The target is a STAS-like domain-containing protein from Burkholderiaceae.

Target sequence: MSAEALILSEVEMVRDDTAHAVTPPKGFYGTRSRAFEFRDQIEHLLDSEAQRIIIEFDGVSATQSFIDELLGVLIVHRGAETVRRLVFKGCSDDLKAIIGFVLNDRIEQLEDANAMRSRH

Starting binder: NPGLSRKQLRKLATELIKFYLGVSEEEAERIAEEIMNANPGTLPEGAPDAEQVLQEIVRQLAEERERERQ

All structures here are computed, so every effect on binding is a prediction rather than a measurement.

## Trial 1: Gly41

Q: What does the replacement Gly41→Ile do in a loop of the starting binder?

A: The modelled interface improves greatly. Glycine only grazes the target's Gln64, whereas isoleucine rests against Gln64 and Phe101 and hydrogen-bonds to Gln64 through its backbone. Covering this surface with a hydrophobic side chain probably outweighs a lost contact between binder Ile57 and target Gly30. This variant becomes the template, the best design so far, on which the next trial builds.

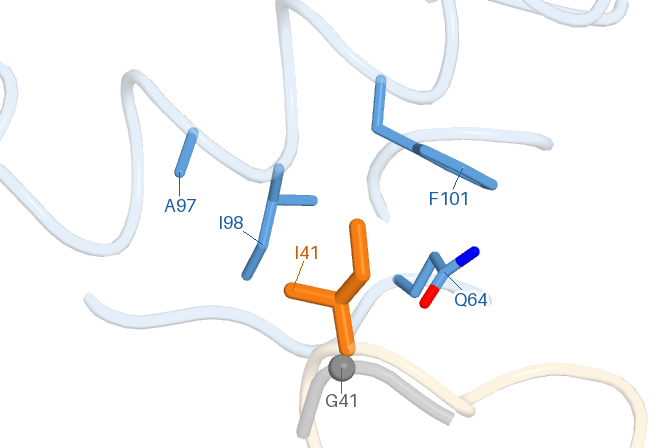
Gly41→Ile, with the old side chain in gray, the new one in orange, and target Gln64, Ala97, Ile98 and Phe101 in blue. Here and below, any dashes link polar atoms that lie close in one sampled model; the text counts only contacts that most of the models share.

## Trial 2: Gln60

Q: How does Gln60→Glu fare in the binder's third helix?

A: Predicted binding is much weaker, so the template stays. Glutamine hydrogen-bonds to the backbone of target Phe28 and Gly30, and also to Arg34. Glutamate trades the Phe28 bond for one to the Thr31 backbone and forms a salt bridge with Arg34, while binder Glu63 and Glu64 lose theirs. A likely problem is that a carboxylate, unlike an amide, cannot donate a hydrogen bond.

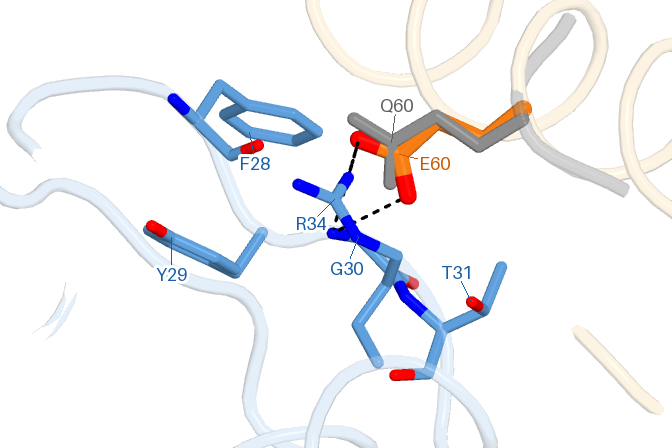
Gln60→Glu beside target Phe28, Tyr29, Gly30, Thr31 and Arg34.

## Trial 3: Glu64

Q: What happens when Glu64→Asp shortens an acidic side chain on the same helix?

A: The calculation favors it, and Asp64 joins the template. Aspartate keeps the hydrogen bonds to target Thr31 and Ser33 and the salt bridge with Arg34. Packing against Thr31 disappears, as does binder Gln60's hydrogen bond to Arg34. The contacts alone do not explain the gain; perhaps the shorter side chain gives up less freedom on binding.

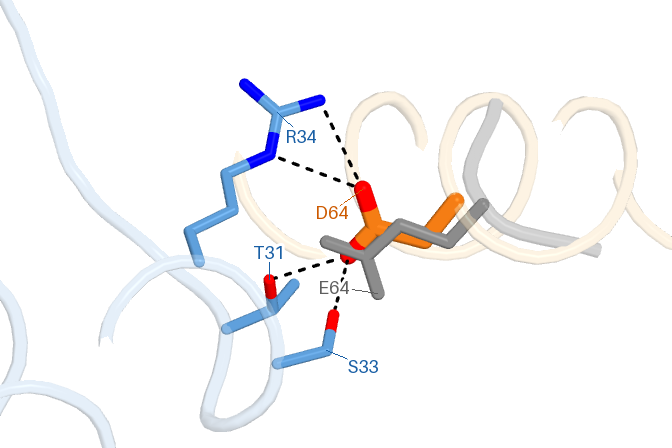
Glu64→Asp with target Thr31, Ser33 and Arg34.

## Trial 4: Gln60

Q: With Asp64 now in the binder, what is the effect of Gln60→Glu?

A: It is again strongly disfavored, and the template keeps glutamine. Where Gln60 bonds to the backbone of target Phe28 and Gly30, the variant cannot be placed reliably on the target at all. The missing amide remains a plausible cause.

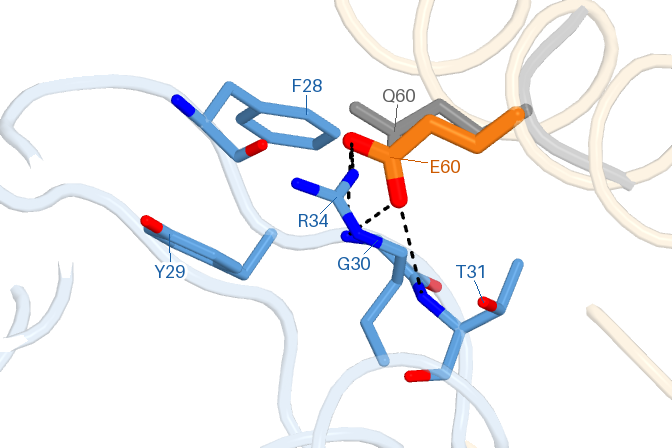
Gln60→Glu near target Phe28, Tyr29, Gly30, Thr31 and Arg34.

## Trial 5: Ala38

Q: What follows from Ala38→Gly, which removes a methyl group from the binder's second helix?

A: The modelled interface deteriorates sharply, and alanine stays. It only brushes target Gln64 and Ser65, yet the glycine variant has no dependable binding geometry. Direct contacts explain little here. Glycine may loosen the helix just ahead of the loop that meets the target.

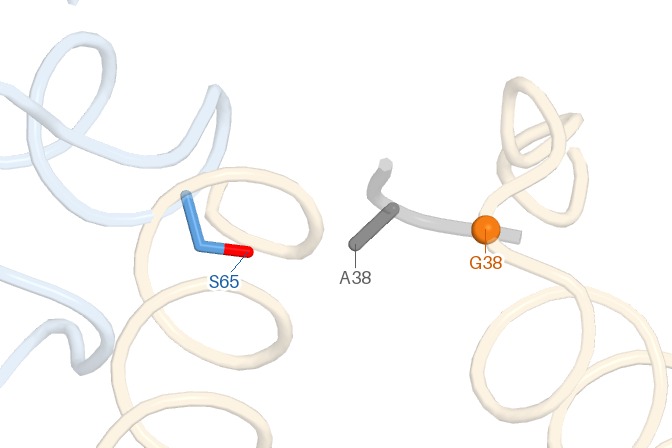
Ala38→Gly, overlaid on the template's pose, near target Ser65.

## Trial 6: Leu61

Q: How does the calculation treat Leu61→Phe in the binder's third helix?

A: Predicted binding is weaker, and leucine is retained. Leucine sits against target Thr31, while phenylalanine makes only glancing contact despite being larger. Its flat, rigid ring probably fits this spot less well.

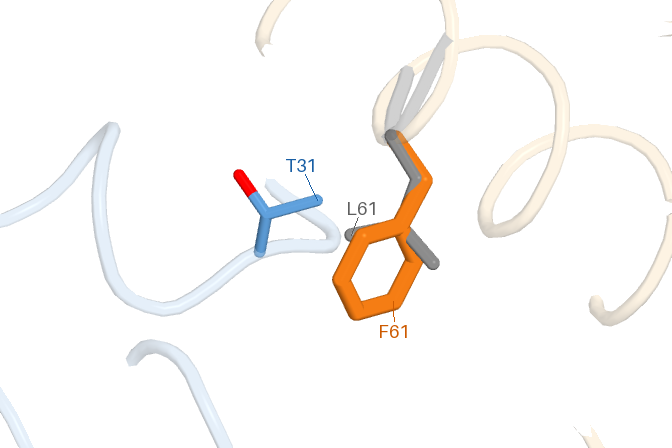
Leu61→Phe next to target Thr31.

## Trial 7: Asp64

Q: What does Asp64→Asn, a neutral side chain of similar size, do for the binder?

A: It is heavily disfavored by the calculation and is not kept. Asparagine still hydrogen-bonds to target Thr31 and Ser33, but the salt bridge with Arg34 becomes an ordinary hydrogen bond. With the shape nearly unchanged, the result points to the value of a negative charge beside that arginine.

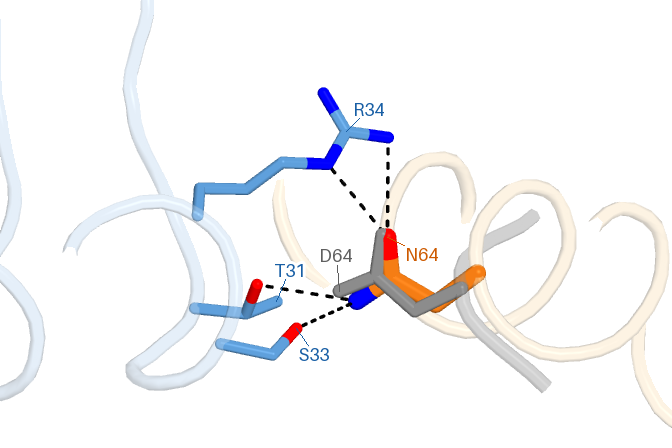
Asp64→Asn facing target Thr31, Ser33 and Arg34.

## Trial 8: Asp64

Q: What if Asp64→Ala trims this binder side chain to a methyl group?

A: Predicted binding is far weaker, leaving the template unchanged. Alanine scarcely reaches target Ser33 and cannot reproduce aspartate's polar bonds to Thr31, Ser33 and Arg34. Binder Gln60 regains a hydrogen bond to Arg34 but stops packing against it and Phe28, and binder Glu63 loses its salt bridge. Aspartate may therefore help organize its neighbors' contacts too.

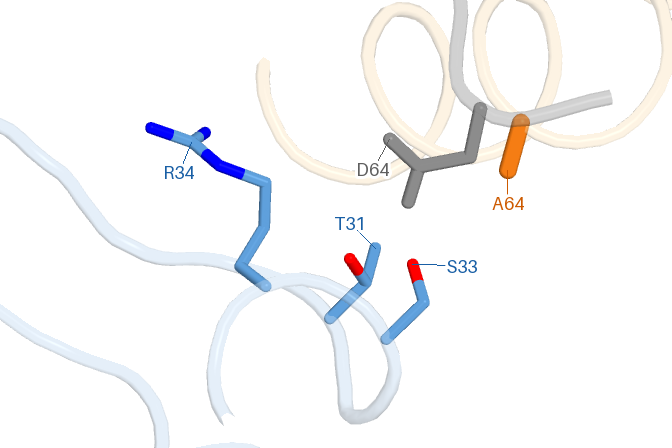
Asp64→Ala alongside target Thr31, Ser33 and Arg34.

## Trial 9: Asn39

Q: How does Asn39→Val in the binder's loop affect the design?

A: The modelled interface deteriorates greatly, so asparagine remains. It hydrogen-bonds to the backbone of target Gln64 and Ser65 and to the Ser65 side chain, whereas nonpolar valine holds no lasting contact. Binder Ile41 also leaves Gln64 and gains contact with target Ile98, suggesting that Asn39 positions the loop.

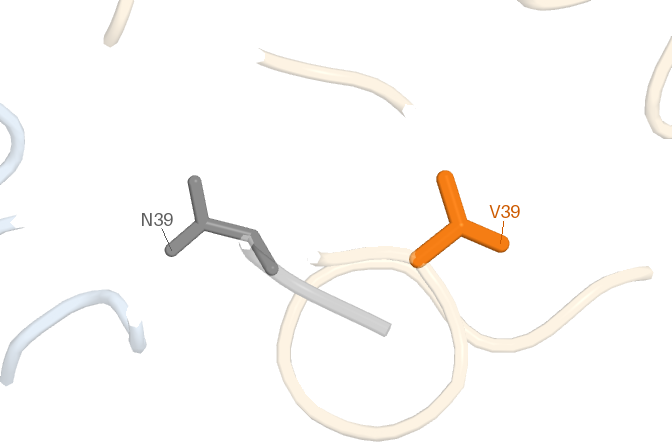
Asn39→Val, with the old binder overlaid on the new pose and no target residue close enough to draw.

## Trial 10: Asp64

Q: What comes of giving the binder a longer, neutral side chain through Asp64→Gln?

A: The calculation strongly disfavors it, and the template stands. Glutamine touches and hydrogen-bonds to target Ser33 but lacks aspartate's links to Thr31 and Arg34. Binder Glu63 also loses its salt bridge, while Gln60 trades packing against Arg34 for a hydrogen bond. As with asparagine and alanine, the missing charge is a likely cause.

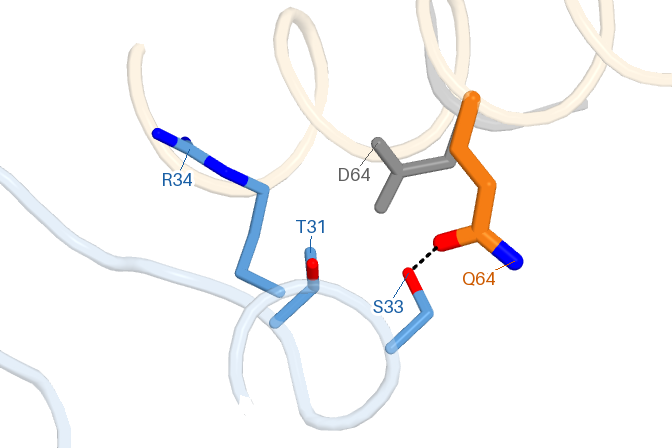
Asp64→Gln with target Thr31, Ser33 and Arg34.

## Trial 11: Pro40 and Glu56

Q: What is the joint effect of Pro40→Arg in the binder's loop and Glu56→Lys in its third helix?

A: Predicted binding is stronger, and both replacements enter the template. Proline leans on target Gln64, whereas arginine hydrogen-bonds to it through the binder's backbone. Lysine lies against target Phe28, as glutamate does. The new bond or the more positive overall charge may help, but neither replacement is tested alone, so neither can take the credit.

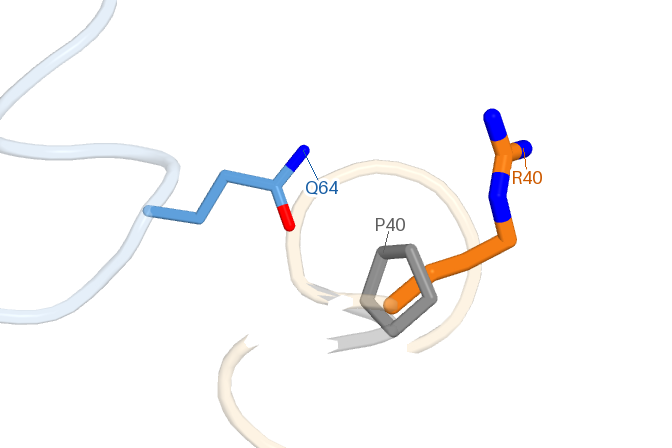
Pro40→Arg beside target Gln64.

## Trial 12: Gln60 and Asp64

Q: How does the binder fare with Gln60→Arg and Asp64→Glu together?

A: The modelled interface deteriorates severely, and neither is adopted. No trustworthy bound arrangement emerges, so the new contacts are unknown. Arginine may be too long to copy glutamine's bonds to the target backbone, and it could repel target Arg34. Glutamate undoes the replacement favored in trial 3, but their shares of the loss cannot be separated.

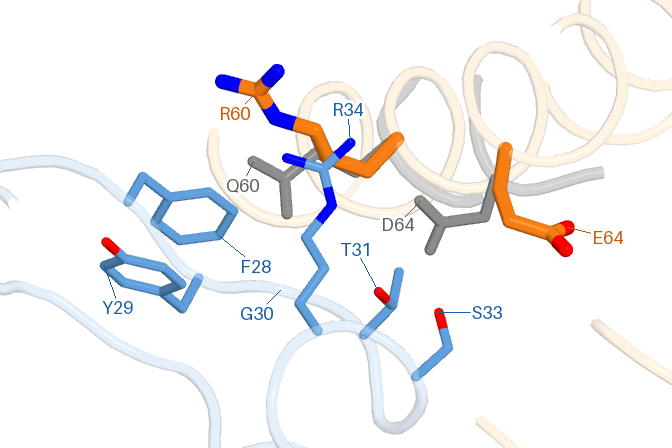
Gln60→Arg and Asp64→Glu, overlaid on the template's pose, near target Phe28, Gly30, Thr31, Ser33 and Arg34.

## Trial 13: Gln60

Q: What does the shorter, acidic replacement Gln60→Asp do in the binder?

A: It makes predicted binding much weaker and is dropped. The calculation cannot settle on a placement for this variant. Aspartate probably lacks both the reach and the hydrogen-bond donor that let glutamine engage the backbone of target Phe28 and Gly30.

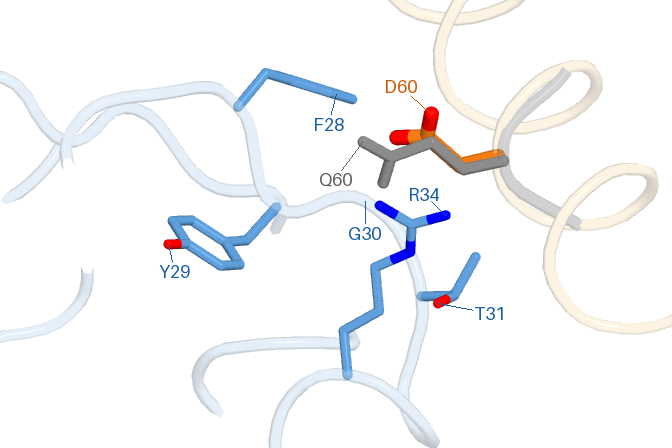
Gln60→Asp, overlaid on the template's pose, with target Phe28, Tyr29, Gly30, Thr31 and Arg34.

## Trial 14: Gln60

Q: And what about a large aromatic side chain at this binder position, Gln60→Trp?

A: Tryptophan is strongly disfavored, so Gln60 stays. How the variant would sit on the target is uncertain. Glutamine combines packing against target Phe28 and Arg34 with bonds to the target's backbone, a pairing that the bulky ring presumably cannot match.

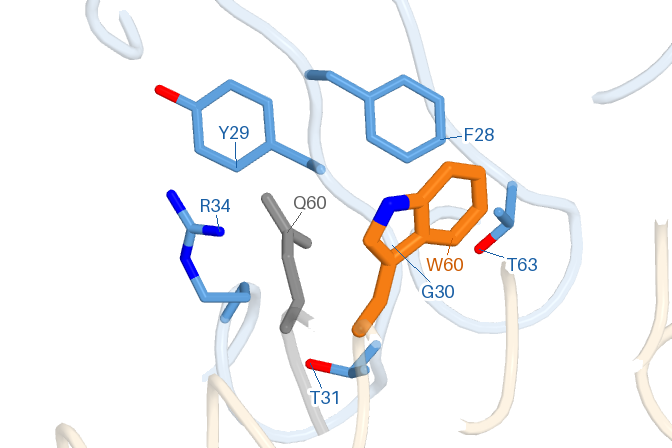
Gln60→Trp among target Phe28, Tyr29, Gly30, Thr31, Arg34 and Thr63.

## Trial 15: Ile41 and Lys56

Q: What results from pairing Ile41→Leu in the binder's loop with Lys56→Tyr in its third helix?

A: Predicted binding weakens greatly, and the template is unchanged. In the template, Ile41 meets target Gln64 and Phe101, and Lys56 meets Phe28; the variant yields no reliable complex to compare. Leucine's different branching, tyrosine's bulk or both could be responsible.

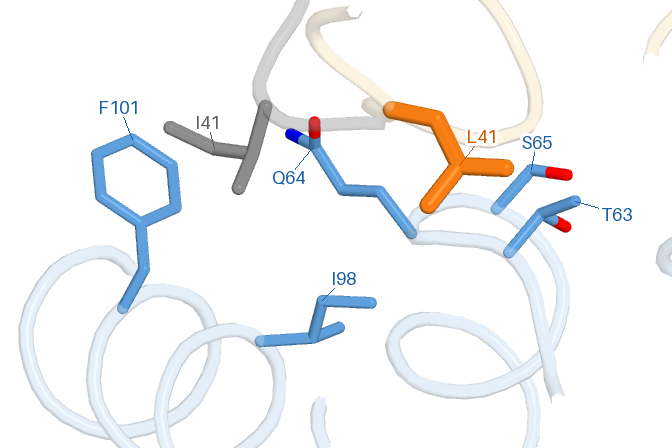
Ile41→Leu, overlaid on the template's pose, near target Thr63, Gln64, Ser65, Ile98 and Phe101.

## Trial 16: Asn39 and Glu63

Q: How do Asn39→Thr in the binder's loop and Glu63→Trp in its third helix perform together?

A: The pair is heavily disfavored by the calculation and is set aside. The variant finds no convincing position on the target. Threonine may be too short for asparagine's hydrogen bonds to target Gln64 and Ser65, and tryptophan cannot form glutamate's salt bridge with Arg34. Either loss could matter.

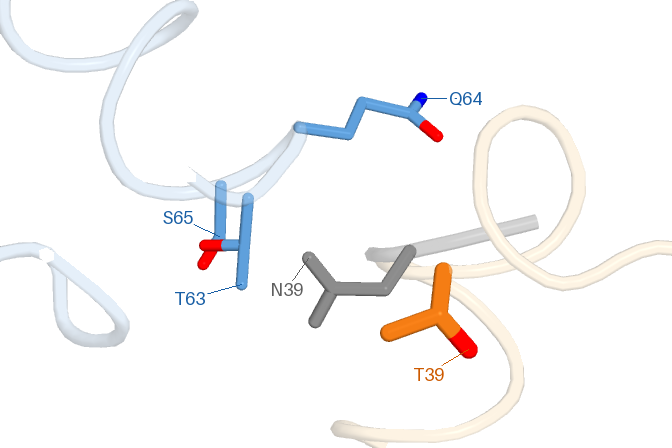
Asn39→Thr, overlaid on the template's pose, beside target Thr63, Gln64 and Ser65.

## What the predictions favor

The best design overall carries Pro40→Arg, Gly41→Ile, Glu56→Lys and Glu64→Asp. Its interface is modelled with confidence, and its predicted binding is much stronger than that of the starting binder.

Final binder: NPGLSRKQLRKLATELIKFYLGVSEEEAERIAEEIMNANRITLPEGAPDAEQVLQKIVRQLAEDRERERQ

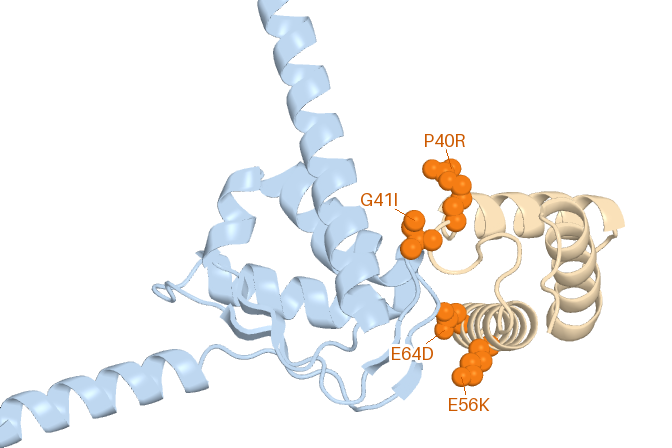
The whole final complex, with the target in pale blue, the binder in pale orange and side chains that differ from the start as orange spheres.

The predictions favor a binder that engages this target with both a loop and a helix. In the loop, they favor the amide of Asn39 for hydrogen bonds to target Gln64 and Ser65, and hydrophobic Ile41 against Gln64 and Phe101. Binder Thr42 also contacts target Thr63 and Gln64, though it is never varied.

On the helix, they favor Gln60, whose amide bonds to the backbone of target Phe28 and Gly30, and a short acid at binder position 64 to meet target Thr31, Ser33 and Arg34. Binder Glu63 also pairs with Arg34, while Lys56 and Ile57 cover target Phe28. The binder's Arg40 and Lys56 are supported only as a pair.

Binder changes to avoid, by these calculations, are glycine at 38, valine at 39, acids or tryptophan at 60, phenylalanine at 61 and neutral side chains at 64. Arginine at 60, threonine at 39, leucine at 41, tyrosine at 56 and tryptophan at 63 appear only in disfavored combinations, so their individual effects remain uncertain.